# Substitutions in a minibinder against a bacterial thiamine-binding protein domain-containing protein

The target is a bacterial thiamine-binding protein domain-containing protein.

Target sequence: MSAMAFVSITPLGDGESVSCYVSRAVKVIKESGLEWQLTPMGTIIEGDRLEDVLAVINKASEILEECNRLSISIKIDYRRDRAGGLDKKVKSVLEKL

Starting minibinder: SNGSLSGYSEEELAEFMMENFAELMEQFAELAEEGALDKETAKFYKEQFEEFAETQDNPEFKKQAKKMAKEFDKFLKAKGLS

Here is the predicted structure of the unmutated complex.
């Protein structure tokens, strides 16, 4: 299985600067053990399971708890060419995260 | 960073980025109309586009990255955020 996500997290609330918030979110992604590629308006993340990609995205947003408003855009290309028991659990994950 | 996505070619990644860029520009237009996108945030993303364009080694990808940066600059000017 391969899950590739384009994730854009844009802080919109008062608080720390946008660059500070974004660097903290990017640090979570870099330390996740998943493959990643930075882009100007977001980060591409690839993992074996959709669950792993979604968990990293959730953690990246959670560490920005002091920011009152986050605009989050997620697009996922999910390829299920591999066998795996976890596939059945992941099929219920909503694509609108 | 220079992470490599092992399941995808550079061309596939560029296309994925371009598709998401177009969608994000619509989202940013709505945020700008709402007054939620300020000049500090706009400056941050402008700098990200410029840095990204400078770091591309492949001439075709560098050309595309510069095109994206120019389109983003036009957007900022149109919204009074430059």
């Amino acid at each position: 299985m391969s899950a590739m996500a384009f994730v854009s997290i844009t802080p919109l609330g008062d608080g720390e600067s946008v660059s500070c918030y974004v660097s903290r979110a990017v640090k979570v992604i870099k330390e996740s053990g998943l493959e990643w590629q930075l882009t100007p308006m977001g980060t591409i993340i690839e993992g074996d399971r959709l669950e792993d990609v979604l968990a990293v995205i959730n953690k990246a947003s959670e560490i920005l708890e002091e920011c009152n408003r986050l605009s989050i855009s997620i697009k996922i290309d999910y390829r299920r060419d591999r066998a795996g028991g976890l596939d059945k659990k992941v099929k219920s994950v909503l694509e609108k995260l | 960073s220079n992470g490599s996505l092992s399941g995808y070619s550079e061309e596939e990644l560029a296309e994925f980025m371009m598709e998401n860029f177009a969608e994000l520009m619509e989202q940013f237009a709505e945020l700008a109309e709402e007054g939620a996108l300020d000049k500090e945030t706009a400056k941050f993303y402008k700098e990200q586009f410029e840095e990204f364009a400078e770091t591309q080694d492949n001439p075709e990808f560098k050309k595309q990255a510069k095109k994206m940066a120019k389109e983003f600059d036009k957007f900022l000017k149109a919204k009074g955020l430059s």

Every structure and outcome here is a computational prediction, and none comes from a measurement.

## Glycine in place of Gln27

The first candidate changes Gln27, which sits in the binder's first helix and hydrogen-bonds to target Ser71. With glycine there, predicted affinity is about the same, so the starting design remains the current lead. Gly27 makes no stable contact, while binder Asn2 and Met68 reach target Gln37 and Pro40, respectively. The hydrogen bond seems dispensable, or these gains offset it.

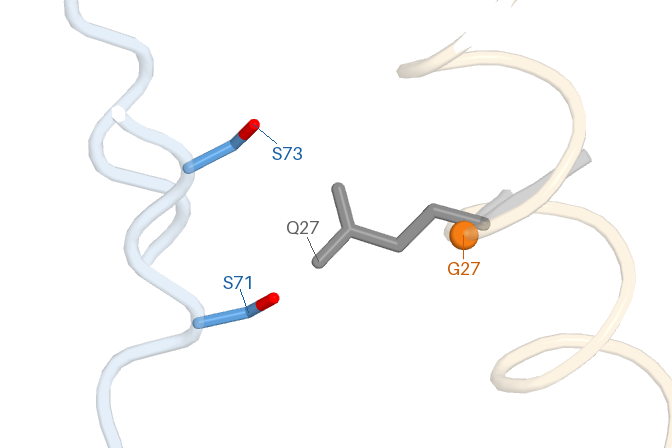
Glycine (orange) in place of Gln27 (gray), with target Ser71 and Ser73 in blue. Each close-up shows one of several predicted models, with close polar atoms joined by dashes; the text follows the consensus of the predictions, so the two can differ.

## Leucine in place of Phe28

Binder Phe28, next along the helix, rests against target Thr10. Leucine is predicted to be tolerated, but is not kept. The smaller side chain loses Thr10, and new contacts with target Ser8 and Ser73 elsewhere may compensate.

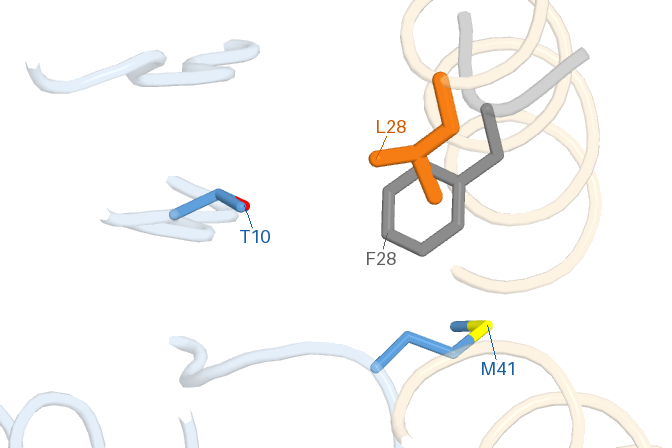
Leucine in place of Phe28, with target Thr10 and Met41.

## Histidine in place of Gly7

Gly7, in the binder's opening loop, only grazes target Arg79. The histidine candidate ranks level with the current lead and is set aside. His7 touches target Ser2, hydrogen-bonds to Glu46 and forms a backbone hydrogen bond with Arg82. The cost of ordering a loop may cancel these gains.

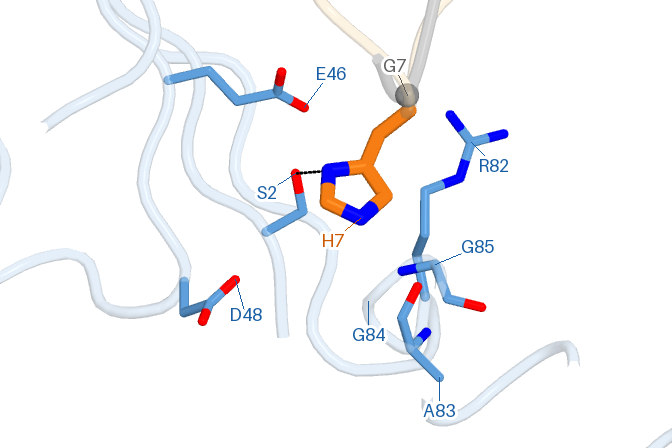
Histidine in place of Gly7, with target residues including Ser2, Glu46 and Arg82.

## Tyrosine in place of Phe44

In the binder's second helix, Phe44 lies against a helical patch of the target formed by Val18, Ser19 and Val22. Predicted affinity increases with tyrosine, and this candidate becomes the current lead.

Tyr44 covers the same patch, and binder Tyr45 gains a hydrogen bond to target Ser8. The ring probably preserves the packing against the valines, while its hydroxyl may suit a partly exposed edge.

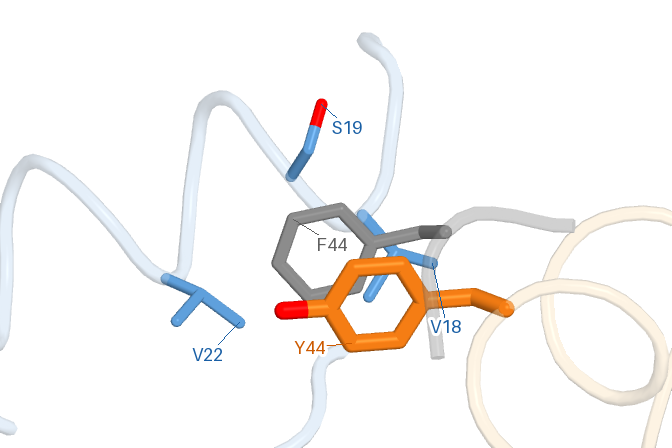
Tyrosine in place of Phe44, with target Val18, Ser19 and Val22.

## Glutamate in place of Phe52

Farther along the second helix, binder Phe52 covers Pro40 and Met41 in a target loop. Glutamate leaves predicted binding essentially unchanged and is not adopted. Glu52 keeps Pro40, presumably through its methylene groups. It loses Met41, but binder Tyr45 picks up that contact.

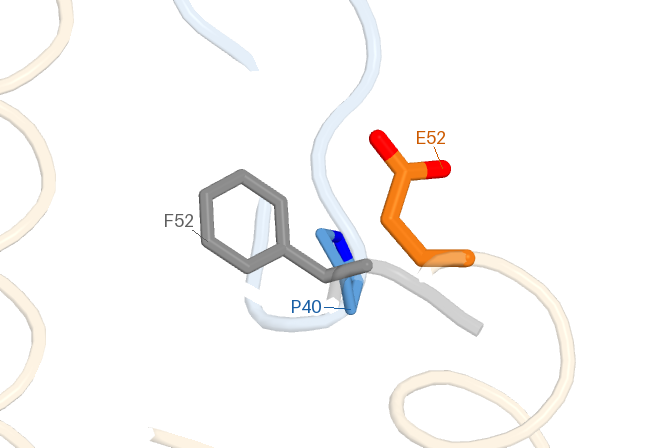
Glutamate in place of Phe52 near target Pro40, with the old binder overlaid on the new pose.

## Tryptophan in place of Leu5

Leu5, in the binder's opening loop, touches the target strand residues Glu35, Trp36 and Ile44. Tryptophan ranks about the same, so leucine stays. The larger ring also reaches target Met4, Ile45 and Glu46, which shows that a wider footprint need not improve a prediction.

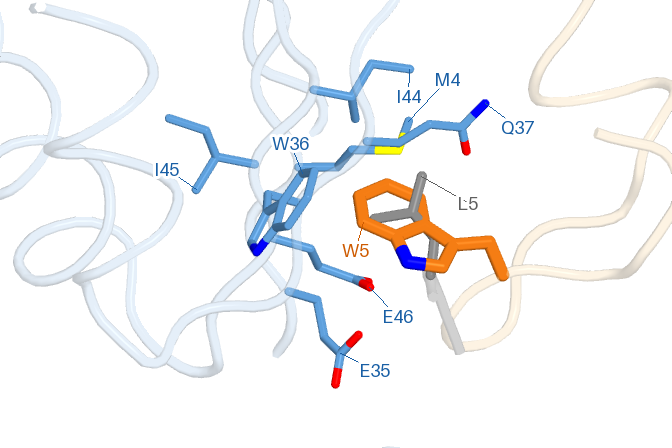
Tryptophan in place of Leu5, with target residues including Met4, Trp36 and Ile44.

## Threonine in place of Asp38

Asp38 lies in the loop between the binder's first two helices and brushes target Gly13. The threonine candidate is predicted to bind worse and is dropped. Thr38 makes the same marginal contact, so the interface does not explain the loss. Aspartate may be better at capping the start of the second helix.

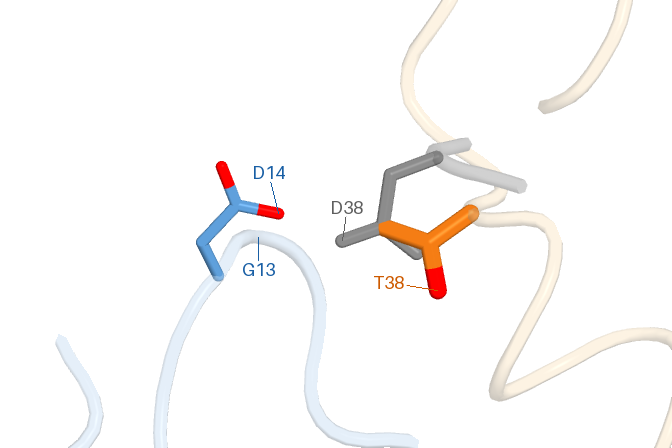
Threonine in place of Asp38, with target Gly13 and Asp14.

## Serine in place of Asn2

Near the binder's amino terminus, Asn2 skims target Leu34, Glu35 and Trp36. Serine has no clear effect on predicted affinity, and the current lead stands. It forms no lasting contact, but there was probably little to lose.

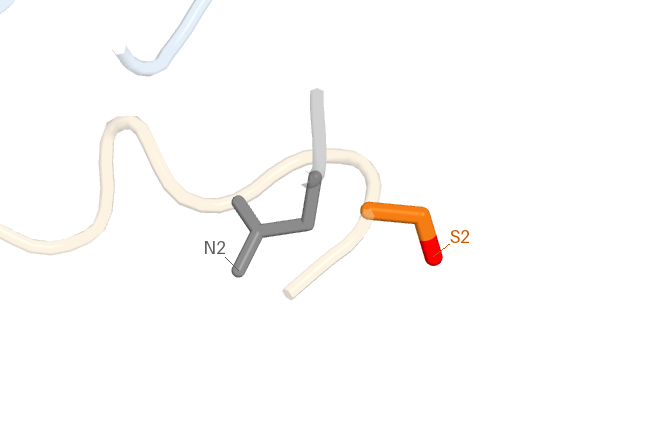
Serine in place of Asn2, with the old binder overlaid on the new pose and no target residue near enough to draw.

## Leucine in place of Gln48

Gln48, in the binder's second helix, leans on target Pro40. With leucine, predicted affinity decreases, so glutamine is retained. Leu48 still meets Pro40, while distant binder Leu5 loses target Glu35. These contacts give no clear cause, though a flexible polar side chain may fit here better than a branched hydrophobic one.

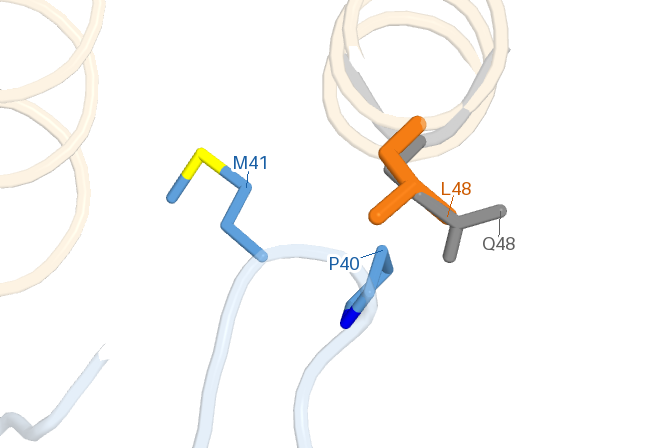
Leucine in place of Gln48, with target Pro40 and Met41.

## Asparagine in place of Tyr44

Binder Tyr44 holds its ring against target Val18, Ser19 and Val22. Predicted binding is far weaker with asparagine, and tyrosine stays.

Asn44 has no steady hold on the patch. Other contacts shift too: binder Met17 loses target Phe6 and Ile44, and binder Phe28 moves from target Thr10 to Met41. Since phenylalanine and tyrosine both cover the patch, a large ring probably anchors this helix in a way a short amide cannot.

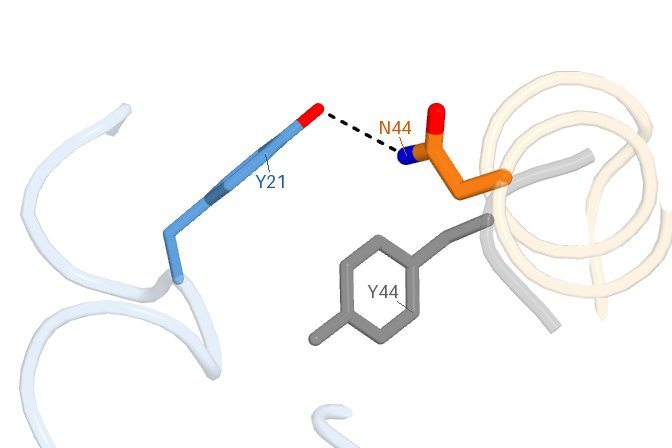
Asparagine in place of Tyr44 near target Tyr21, with the old binder overlaid on the new pose.

## Leucine in place of Phe52

This substitution returns to binder Phe52 and its contacts with target Pro40 and Met41. Leucine is predicted to be damaging and is discarded. Leu52 retains only Pro40, and binder Tyr45 loses its hydrogen bond to target Ser8. The tolerated glutamate shares both losses, so they do not explain the difference.

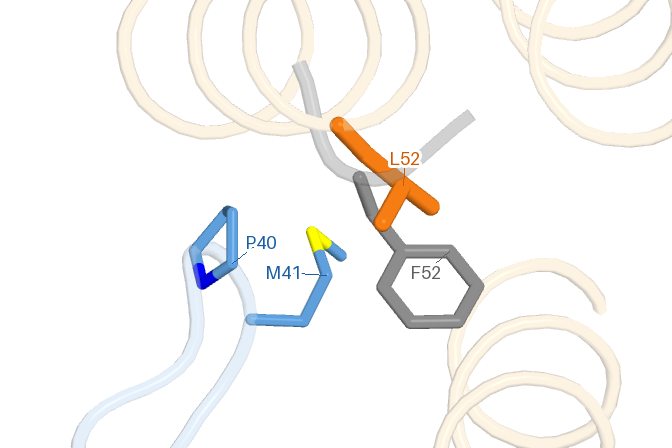
Leucine in place of Phe52, with target Pro40 and Met41.

## Alanine in place of Asn20

Asn20, in the binder's first helix, sits against Phe6 and Lys75 on the target's strands. The alanine candidate ranks better and becomes the current lead, carrying Tyr44 with it.

Ala20 keeps Phe6, while binder Phe16 and Glu19 settle against target Asp77 and Lys75, respectively. Alanine favors a helix more than asparagine does, and its methyl group probably suits the aromatic surface better than a polar amide.

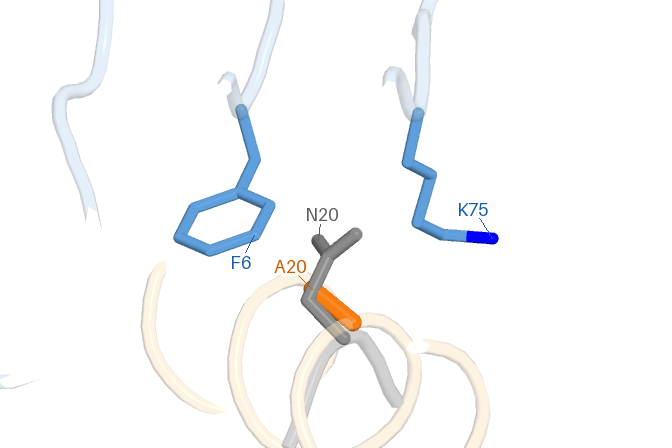
Alanine in place of Asn20, with target Phe6 and Lys75.

## Asparagine in place of Tyr45

From the binder's second helix, Tyr45 hydrogen-bonds to target Ser8 and Thr10 and rests on the latter. Asparagine is predicted to be tolerated, though it is not carried forward. Asn45 has no stable target contact, which suggests that those hydrogen bonds add little net benefit.

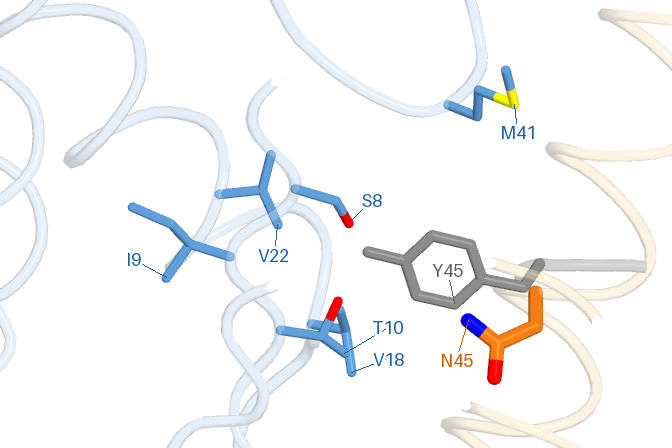
Asparagine in place of Tyr45, with target residues including Ser8, Thr10 and Met41.

## Leucine in place of Tyr45

Here a nonpolar side chain replaces binder Tyr45, the partner of target Ser8 and Thr10. Predicted affinity holds steady, and the current lead is unchanged. Leu45 also loses touch with the target, while binder Phe28 gains target Ser71. Position 45 appears much less demanding than position 44.

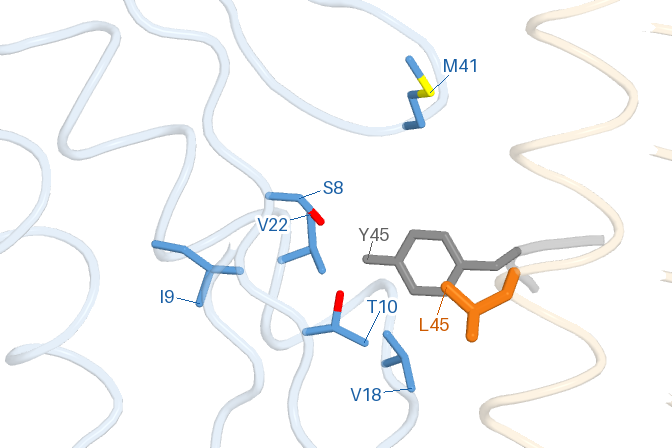
Leucine in place of Tyr45, with target residues including Ser8, Thr10 and Val18.

## Glycine in place of Ala20

Binder Ala20 presents its methyl group to target Phe6. The glycine candidate ranks far worse, so alanine stays.

Gly20 makes only glancing contact with Phe6 and Lys75, and binder Met17 also loses Phe6. Glycine probably both leaves a gap and loosens the helix. Of the three residues tried here, only alanine combines nonpolar contact with a strong preference for helices.

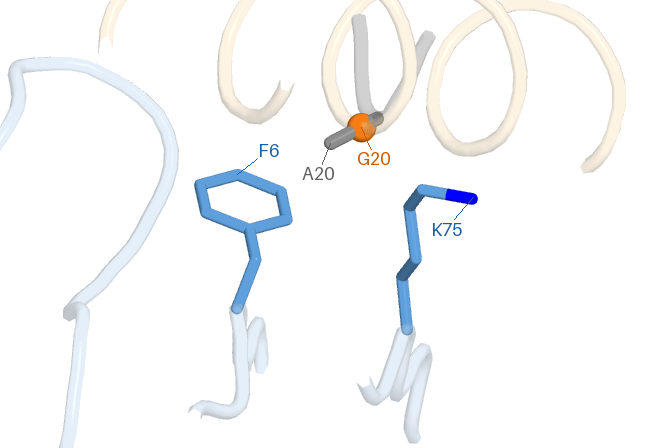
Glycine in place of Ala20, with target Phe6 and Lys75.

## Arginine in place of Met17

Met17, in the binder's first helix, touches target Phe6, Thr39 and Ile44. Predicted binding is stronger with arginine, which joins Ala20 and Tyr44 in the current lead.

Arg17 gives up Phe6 but keeps Thr39 and Ile44 and adds a hydrogen bond to target Gln37. Binder Phe16 and Glu23 also gain packing against target Ile44 and Lys75, respectively. Arginine's long stem likely does much of methionine's work, while its tip reaches a polar partner.

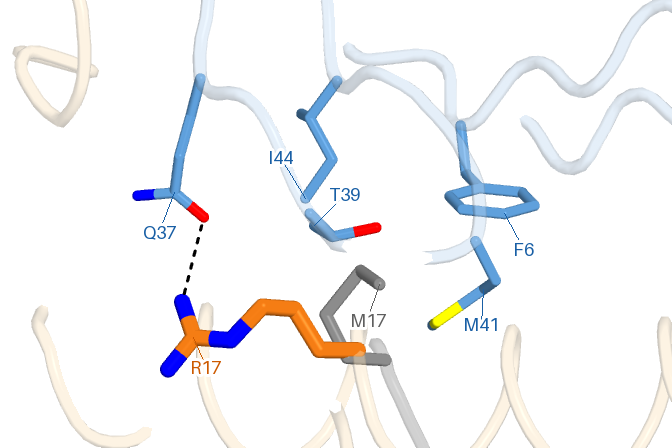
Arginine in place of Met17, with target Phe6, Gln37, Thr39, Met41 and Ile44.

## Valine in place of Met25

Met25 belongs to the binder's first helix and has no persistent contact with the target. Valine ranks about the same and is not kept. It also stays off the interface, which probably accounts for the result.

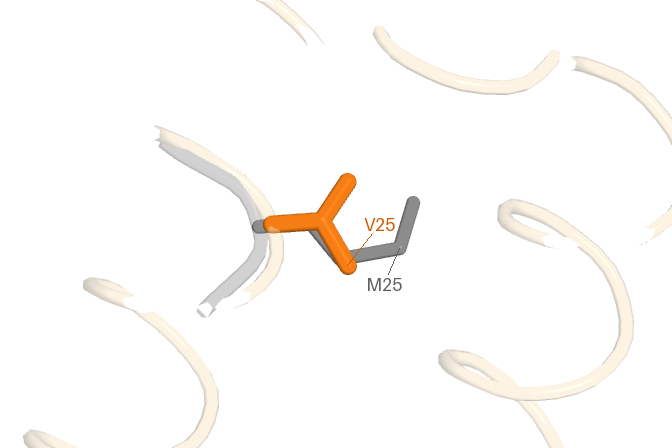
Valine in place of Met25, with no target residue near enough to draw.

## The final design and what the predictions favor

The best design combines arginine in place of Met17, alanine in place of Asn20 and tyrosine in place of Phe44. It ranks far better than the starting design, and its interface is predicted with confidence.

Final sequence: SNGSLSGYSEEELAEFRMEAFAELMEQFAELAEEGALDKETAKYYKEQFEEFAETQDNPEFKKQAKKMAKEFDKFLKAKGLS

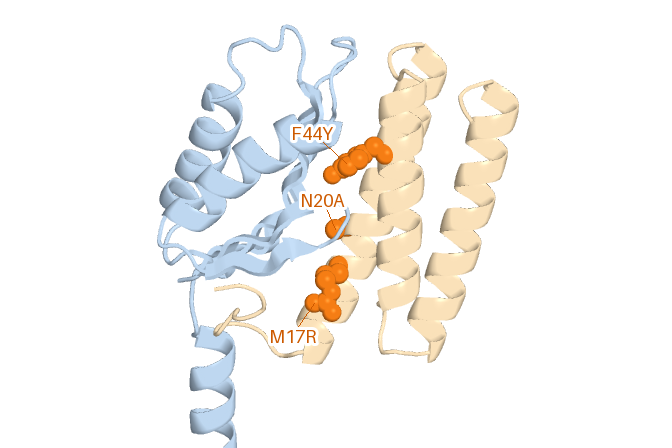
The final complex, with the target in pale blue, the binder in pale orange and the substituted side chains as orange spheres.

The predictions favor a binder whose first helix lies across the target's strands. Binder Phe16, Ala20 and Leu24 gather around target Phe6, while binder Glu19 and Glu23 form salt bridges with target Lys75, although of these only position 20 was varied. That position does best with small, helix-forming alanine. Position 17 benefits from a long side chain whose polar tip can reach target Gln37.

On the binder's second helix, the predictions favor an aromatic ring at position 44, preferably tyrosine, against target Val18, Ser19 and Val22. Beside target Pro40, they prefer glutamine at 48 and either phenylalanine or glutamate at 52.

The substitutions to avoid are, above all, glycine at 20 and asparagine at 44, followed by leucine at 48 or 52 and threonine at 38. Extra contacts from the binder's opening loop bring no predicted gain, and the hydrogen bonds from positions 27 and 45 can each be lost at little predicted cost.